The target is an FBP domain-containing protein from Arthrobacter: MKALTQAAVRKSFINASRSQTAAVNFPADFDTIDWENIDQYGWRDHKMPQRAYLVLDVEGKTTTVLLRAPELVSASKKALCALCEDMESDDDVFMFVAPKAGPAGKNGNSVGTLIHSNFSCAQNVRSEPKPDPIHPDPELVKAERARRLQERTVQFVRKIRS

The starting nanobody, numbered sequentially along its chain: QVQLQESGGGLVQAGGSLRLSCAASGSTSSINEMGWYRQAPGKEREFVAGILNDGETNYADSVKGRFTISRDNDTVYLQMNSLKPEDTAVYYCAADEGTIYDGDDGYDYWGQGTQVTVSS

Here is the predicted structure of the unmutated complex.
Amino acid sequence: MKALTQAAVRKSFINASRSQTAAVNFPADFDTIDWENIDQYGWRDHKMPQRAYLVLDVEGKTTTVLLRAPELVSASKKALCALCEDMESDDDVFMFVAPKAGPAGKNGNSVGTLIHSNFSCAQNVRSEPKPDPIHPDPELVKAERARRLQERTVQFVRKIRS
Amino acid sequence: QVQLQESGGGLVQAGGSLRLSCAASGSTSSINEMGWYRQAPGKEREFVAGILNDGETNYADSVKGRFTISRDNDTVYLQMNSLKPEDTAVYYCAADEGTIYDGDDGYDYWGQGTQVTVSS
């Protein structure tokens, strides 16, 4: 995806108040992100660990969503990430909740989904696939996983807007 | 229409305290959040603190732990403790009616500002 500034990300939120966007703490390595090799980027706020953010292009427009996770999330249950569906990563899967955009979100309505706690999805879809005689080309497997990740993430964003 | 009126600014020595107030009047039932911004001479206006109608607060890193935002109905307060010369600025109250929807507009309503001067 295109390289983003912190200012561009703050302006691209669809479900956050102005003070919530102003208070975002970006990763220390934000300015060194390899944007051209990822289709989405997520992180947890290091000063407010119950807040998280996910940025991607939706229909050619930079879009960022605010996410929240309960601090007391069980790490003992195996769950499938709804975005990347990866089962090989050591990154735990938590229920994240996004306030809905607009008046519904002001009334407390939200959308929940299962996502890897450290937002490893972009890396997971690029990892080397296990050998599979039916799908022997690892580059096609990675491309399909990346396409599905993006499709499911866009569907999640649409639910936040609906 | 919403009108915002700031008060409580003034001159204070470093290490001192001030409390700013912002009274909102008019069609205030639509306000989702109120907050404070500040602008020093020759600098851009910067976020200080905000409070949502559900009581959630947000702070700029430069003021966290020293400033406290609070709300009583349609009046918002900013308690400023341990003031430093770099806190010298015009402080603006702001109010917003909604969640950000891909707009580039600022807050819906702004006060006229109140001067805070912190001497060394």

All structures and binding changes here are computed predictions, not laboratory measurements.

What do the binder replacements N58->T, Y101->M and D102->Y do? In CDR2, N58 hydrogen-bonds to the target's S19 and R51 and packs against Q20 and A23. In CDR3, Y101 rests on the target's A101 and G102, while D102 only grazes the surface.

Result: The modelled interaction gets weaker. T58 still bonds to R51 but loses the S19 bond and the packing on Q20 and A23, and M101 and Y102 make only faint contact. Threonine may be too short to replace asparagine's bonding.

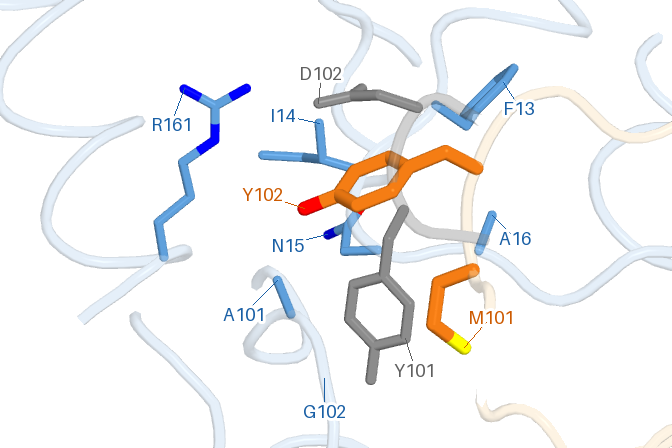
Y101->M and D102->Y near the target's F13, I14 and G102, with old side chains gray, new ones orange and target residues blue. Each close-up shows one of several predicted models, with close polar atoms joined by dashes; the description keeps to bonds found in a majority of the models.

How does the starting design respond to N32->D, E33->Y and E56->Q? In CDR1, N32 touches the target's K106, and E33 hydrogen-bonds to S17, S19 and the backbone of R18 and S19. E56, in CDR2, bonds to the target's Q20 and forms salt bridges with R51 and R68.

Result: The calculation strongly disfavors this variant and finds no reliable pose. Losing both glutamates is a plausible cause, since their carboxylates suit the target's hydrogen-bond donors and arginines.

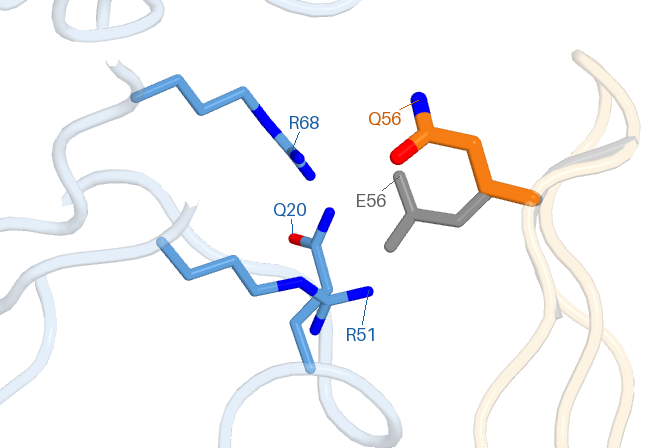
E56->Q, overlaid on the earlier pose, with the target's Q20, R51 and R68.

What about L52->Y, D105->W and G106->D? L52, in CDR2, lies against the target's S17, and CDR3's D105 and G106 bond to R18 through their backbones.

Result: They are predicted to diminish binding. The backbone bonds survive, Y52 still meets S17, and W105 adds packing on the target's K11 and T21, so the contacts do not explain the decline.

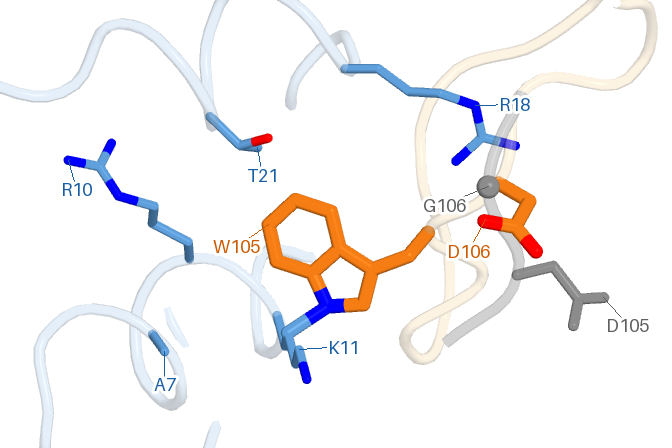
D105->W and G106->D near the target's K11, R18 and T21.

How does N58->D fare with D105->F? N58 links the target's S19 and R51, and the backbone of D105 holds R18.

Result: The modelled interaction gets much weaker. D58 gains a salt bridge with R51 but drops the S19 bond, and F105 hardly reaches R18. The binder's L52 and E56 also let go of S17 and Q20, respectively. One new charge pair apparently cannot make up for the loosened network.

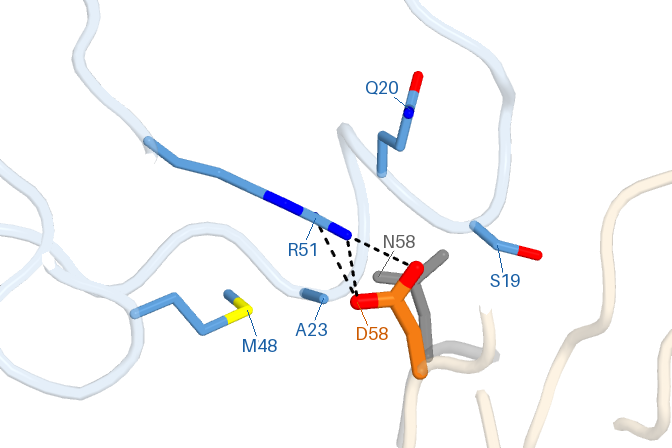
N58->D with the target's S19, Q20, A23 and R51.

What follows from E33->G, L52->Q and I100->V? E33 bonds to the target's S17 to S19, L52 touches S17, and CDR3's I100 packs on S17 and pairs backbones with A16.

Result: Predicted binding drops sharply, with no dependable pose. Glycine cannot supply the side-chain bonds of E33, a likely cost, though the other replacements may contribute.

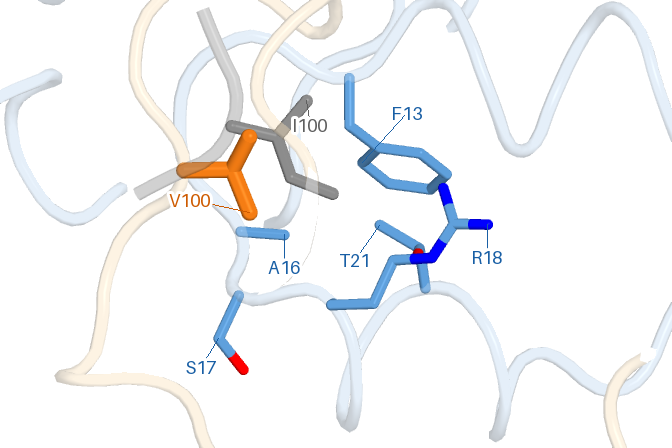
I100->V with the target's F13, A16, S17 and T21.

What happens with N32->G, N58->F and T99->S? N32 contacts the target's K106, N58 bonds to S19 and R51, and T99, in CDR3, only brushes G102 and K106.

Result: This variant is heavily disfavored, and its computed placement is uncertain. Phenylalanine has no polar group for the partners of N58, which may be part of the reason.

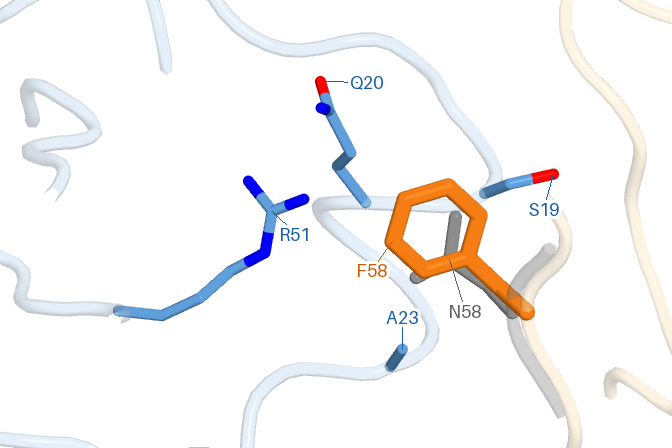
N58->F with the target's S19, Q20 and R51.

How do L52->I, N58->Y and Y107->W compare with the start? L52 meets the target's S17, N58 sits among S19, Q20, A23 and R51, and CDR3's Y107 leans on R18.

Result: Modelled binding weakens. I52 adds contact with Q20, W107 stays on R18, and Y58 reaches the target's M48 and bonds to Q20 and R51. However, the S19 bond goes and the binder's E56 loses Q20, suggesting that tyrosine competes with its neighbor.

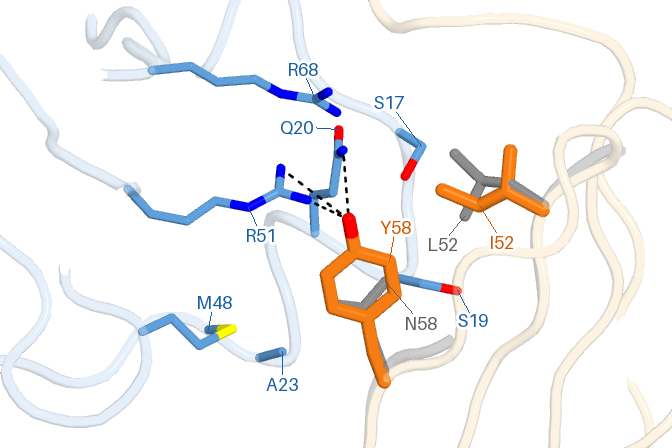
N58->Y and L52->I with the target's S17, Q20, M48 and R51.

What is the effect of L52->S, T99->V and Y107->F? L52 and Y107 pack on the target's S17 and R18, respectively, while T99 skims G102 and K106.

Result: Predicted binding falls steeply. F107 keeps R18 and V99 remains marginal, but S52 has no lasting contact. Serine is probably too small to cover S17.

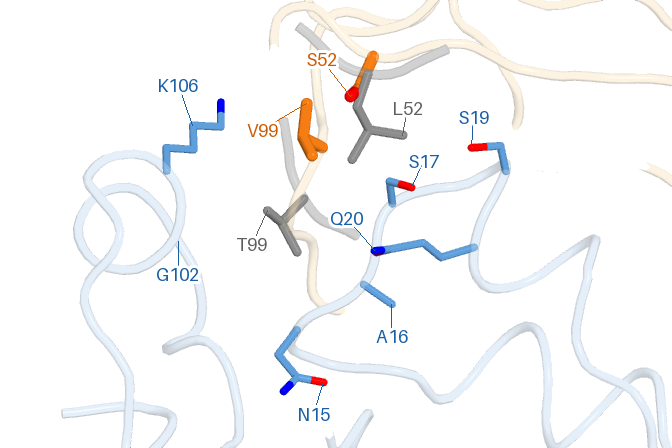
T99->V and L52->S with the target's S17, G102 and K106.

What do T99->F, G106->Q and Y107->V do to CDR3? T99 makes little contact, the G106 backbone bonds to the target's R18, and Y107 packs on that arginine.

Result: They are predicted to boost binding, and this becomes the best design so far. F99 spreads over the target's N15, A16, S17, A101 and G105. Q106 and V107 keep their hold on R18, and the binder's framework Y37 joins them, although D96 no longer packs there. The ring filling space between target loops is the likeliest gain, but no variant isolates it.

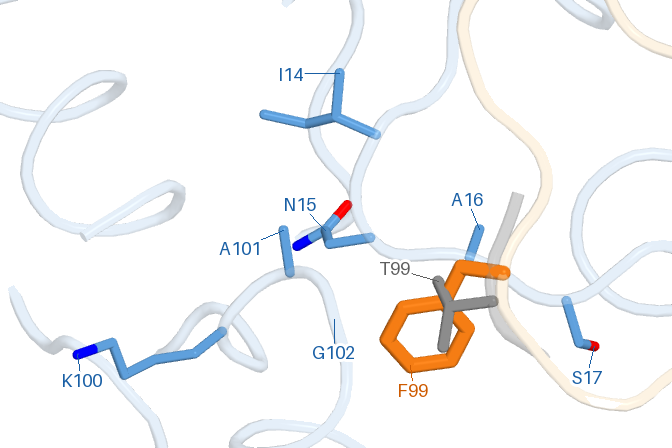
T99->F with the target's N15, A16, S17 and A101.

On this new base, what do E33->T, E56->S and N58->Y bring? E33 bonds to the target's S17 to S19, E56 to Q20, R51 and R68, and N58 to S19 and R51.

Result: The calculation strongly disfavors them and settles on no trustworthy pose. The short, neutral threonine and serine presumably lack the reach and charge of the glutamates.

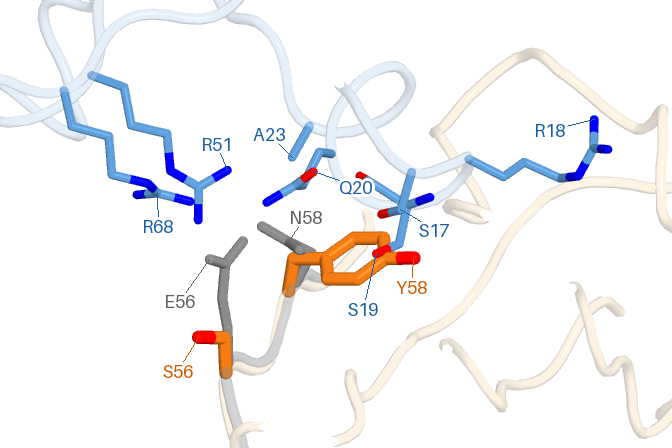
N58->Y and E56->S, overlaid on the earlier pose, with the target's S19, Q20, R51 and R68.

What comes of D96->G with G103->S, both in CDR3? D96 forms a salt bridge with the target's R18, and G103 grazes K11.

Result: The modelled interaction becomes far weaker, and the pose shifts. G96 loses touch with the target, S103 still only grazes K11, and the binder's L52 leaves S17. The salt bridge probably helps hold the loop in position.

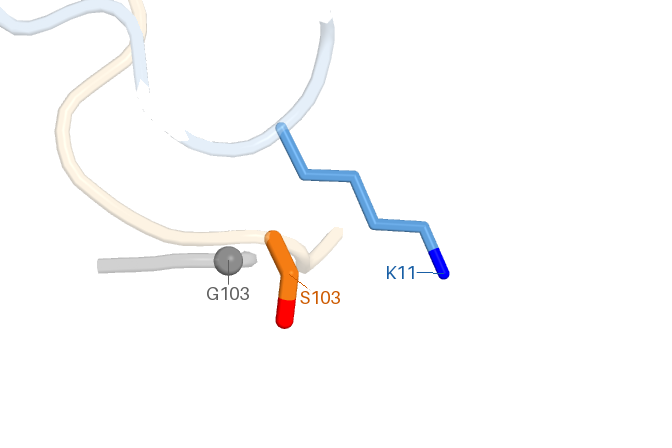
G103->S beside the target's K11.

How does the design take N32->L, L52->Y and E56->V? N32 rests on the target's K106, L52 on S17, and E56 pairs with R51 and R68.

Result: Predicted binding is greatly diminished, and no pose is reliable. Valine offers those arginines no countercharge, which is a likely factor.

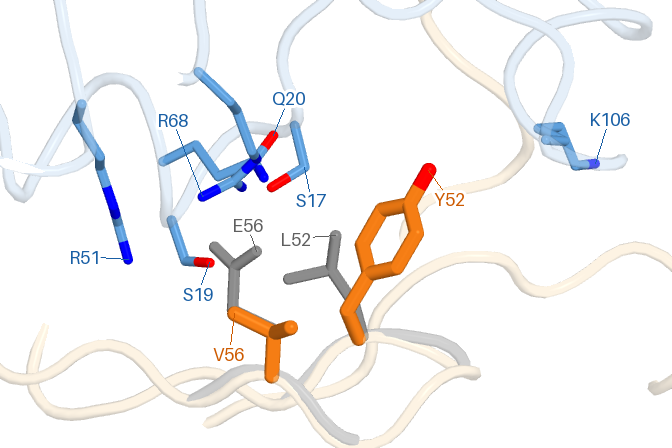
L52->Y and E56->V, overlaid on the earlier pose, with the target's S17, R51 and R68.

What about E33->Y, G50->S and F99->E? E33 bonds to the target's S17 to S19, CDR2's G50 just reaches S19, and F99 covers N15 to S17, A101 and G105.

Result: The variant is strongly disfavored, with no convincing computed pose. It removes the E33 carboxylate and puts a charge on an uncharged patch, and either could be costly.

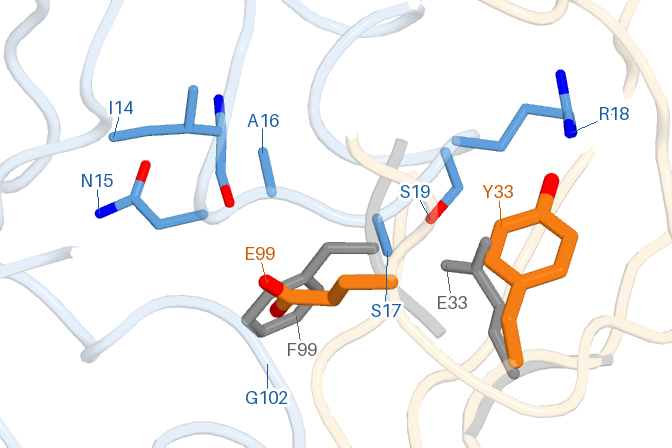
F99->E and E33->Y, overlaid on the earlier pose, with the target's N15, A16, S17 and S19.

What changes with N58->D, G98->D and F99->Q? N58 bonds to the target's S19 and R51, CDR3's G98 brushes K106, and F99 spans the loops around A16 and A101.

Result: The modelled interaction gets much weaker. D58 again gains a salt bridge with R51 while losing the S19 bond, D98 finds no stable partner, and Q99 retains only G105. Flexible, polar glutamine seems a poor substitute for the broad ring.

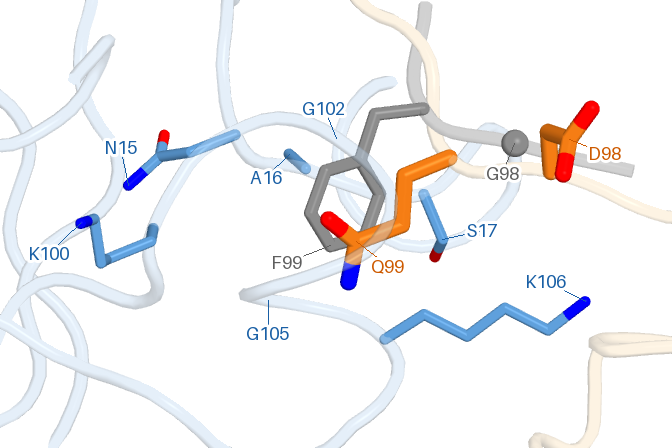
F99->Q and G98->D with the target's N15, A16, G105 and K106.

How do N58->H, F99->L and V107->T fare? N58 joins the target's S19 and R51, F99 lies across the patch around A16 and G105, and V107 packs on R18.

Result: Predicted binding falls a long way, and the pose is left in doubt. These fairly conservative replacements all alter established contacts, and their effects cannot be separated.

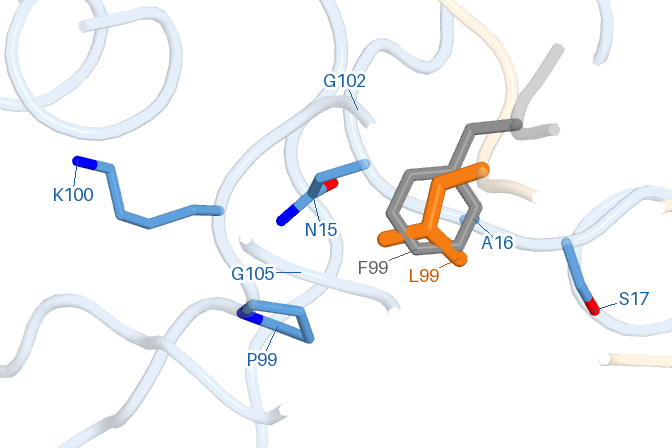
F99->L with the target's N15, A16, S17 and G105.

What do E97->L, Y101->E and D102->E do in CDR3? The E97 backbone bonds to the target's K106, Y101 now only skims F13, and D102 has a salt bridge with K61.

Result: The modelled interaction gets stronger, and these replacements join the best design so far. L97 keeps the backbone bond, E101 has no steady partner, and E102 pairs with both K61 and the target's R161. The binder's N32 also gains a bond to S17. Glutamate's extra reach toward basic residues may help, though the credit cannot be assigned.

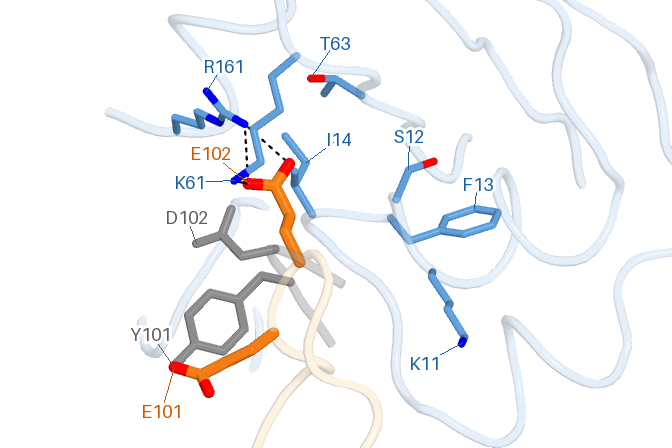
D102->E and Y101->E with the target's F13, K61 and R161.

From there, what follows G50->F, D96->E and F99->L? G50 grazes the target's S19, D96 pairs with R18, and F99 packs on N15 to S17, P99, A101 and G105.

Result: The calculation disfavors this by a wide margin. F50 packs on S19 and E96 keeps the salt bridge, but L99 retains only N15 to S17, and the binder's N32 and L52 lose S17. Leucine appears too small to span the patch, and F50 may crowd its neighbors.

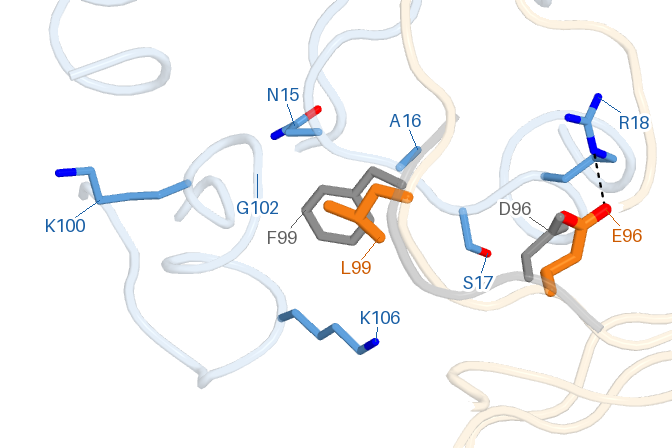
F99->L and D96->E with the target's N15, A16, S17 and R18.

What is the effect of N32->F with G103->N? N32 bonds to the target's S17 and touches K106, while G103 brushes K11.

Result: The pair is predicted to boost binding and is carried forward. F32 packs on both S17 and K106, while N103 makes no lasting contact. The ring's packing plausibly outweighs the lost hydrogen bond, even though the binder's F99 gives up S17 and E102 stops packing on K61.

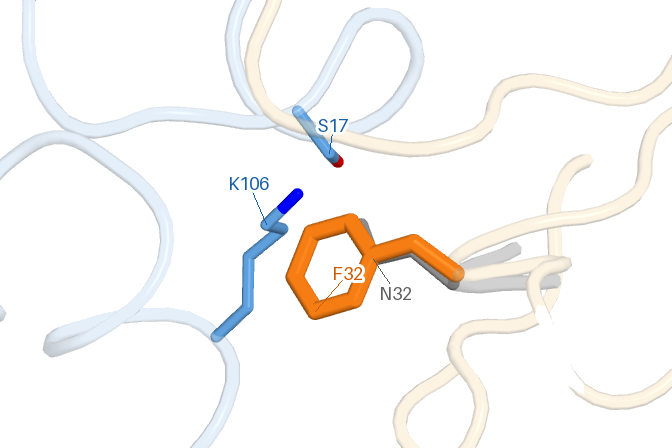
N32->F with the target's S17 and K106.

The best design overall carries N32->F, E97->L, T99->F, Y101->E, D102->E, G103->N, G106->Q and Y107->V. The calculation favors it far above the start and models its interface confidently: QVQLQESGGGLVQAGGSLRLSCAASGSTSSIFEMGWYRQAPGKEREFVAGILNDGETNYADSVKGRFTISRDNDTVYLQMNSLKPEDTAVYYCAADLGFIEENDDQVDYWGQGTQVTVSS

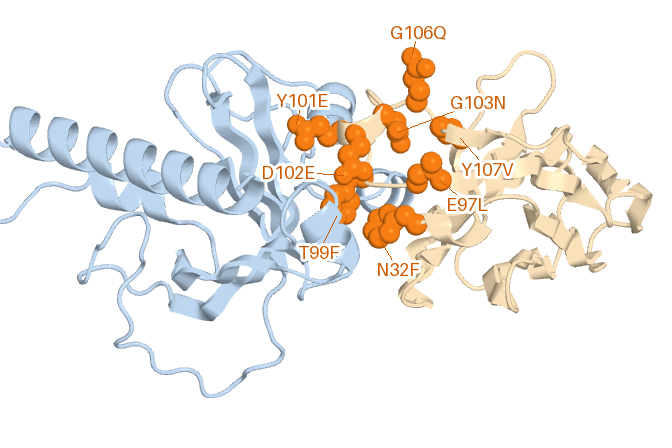
The final complex, with the target pale blue, the binder pale orange and the changed side chains as orange spheres.

The predictions favor a binder that grips the target's loop and helix from N15 to A23. Keep E33 bonded to S17 through S19, E56 paired with R51 and R68, and N58 linking S19 to R51. Every variant altering one of these binder positions is disfavored, though each carries other replacements too. Around the target's R18, the favored arrangement is D96 for charge, backbone bonds from binder positions 105 and 106, and packing from Y37 and V107.

Phenylalanine is favored at binder position 99, across the target's N15, A16, A101 and G105, and at 32, against S17 and K106. L52 and I100 supply aliphatic packing on S17. Acidic residues at 101 and 102 appear to suit the nearby basic surface, although the partners vary: in the final model it is E101 that pairs with the target's R161.

The predictions argue against removing the anchoring carboxylates, shrinking L52, or giving position 99 a smaller or polar side chain. Added bulk or a new salt bridge is not expected to help when it costs the existing hydrogen bonds around the target's S19 and Q20.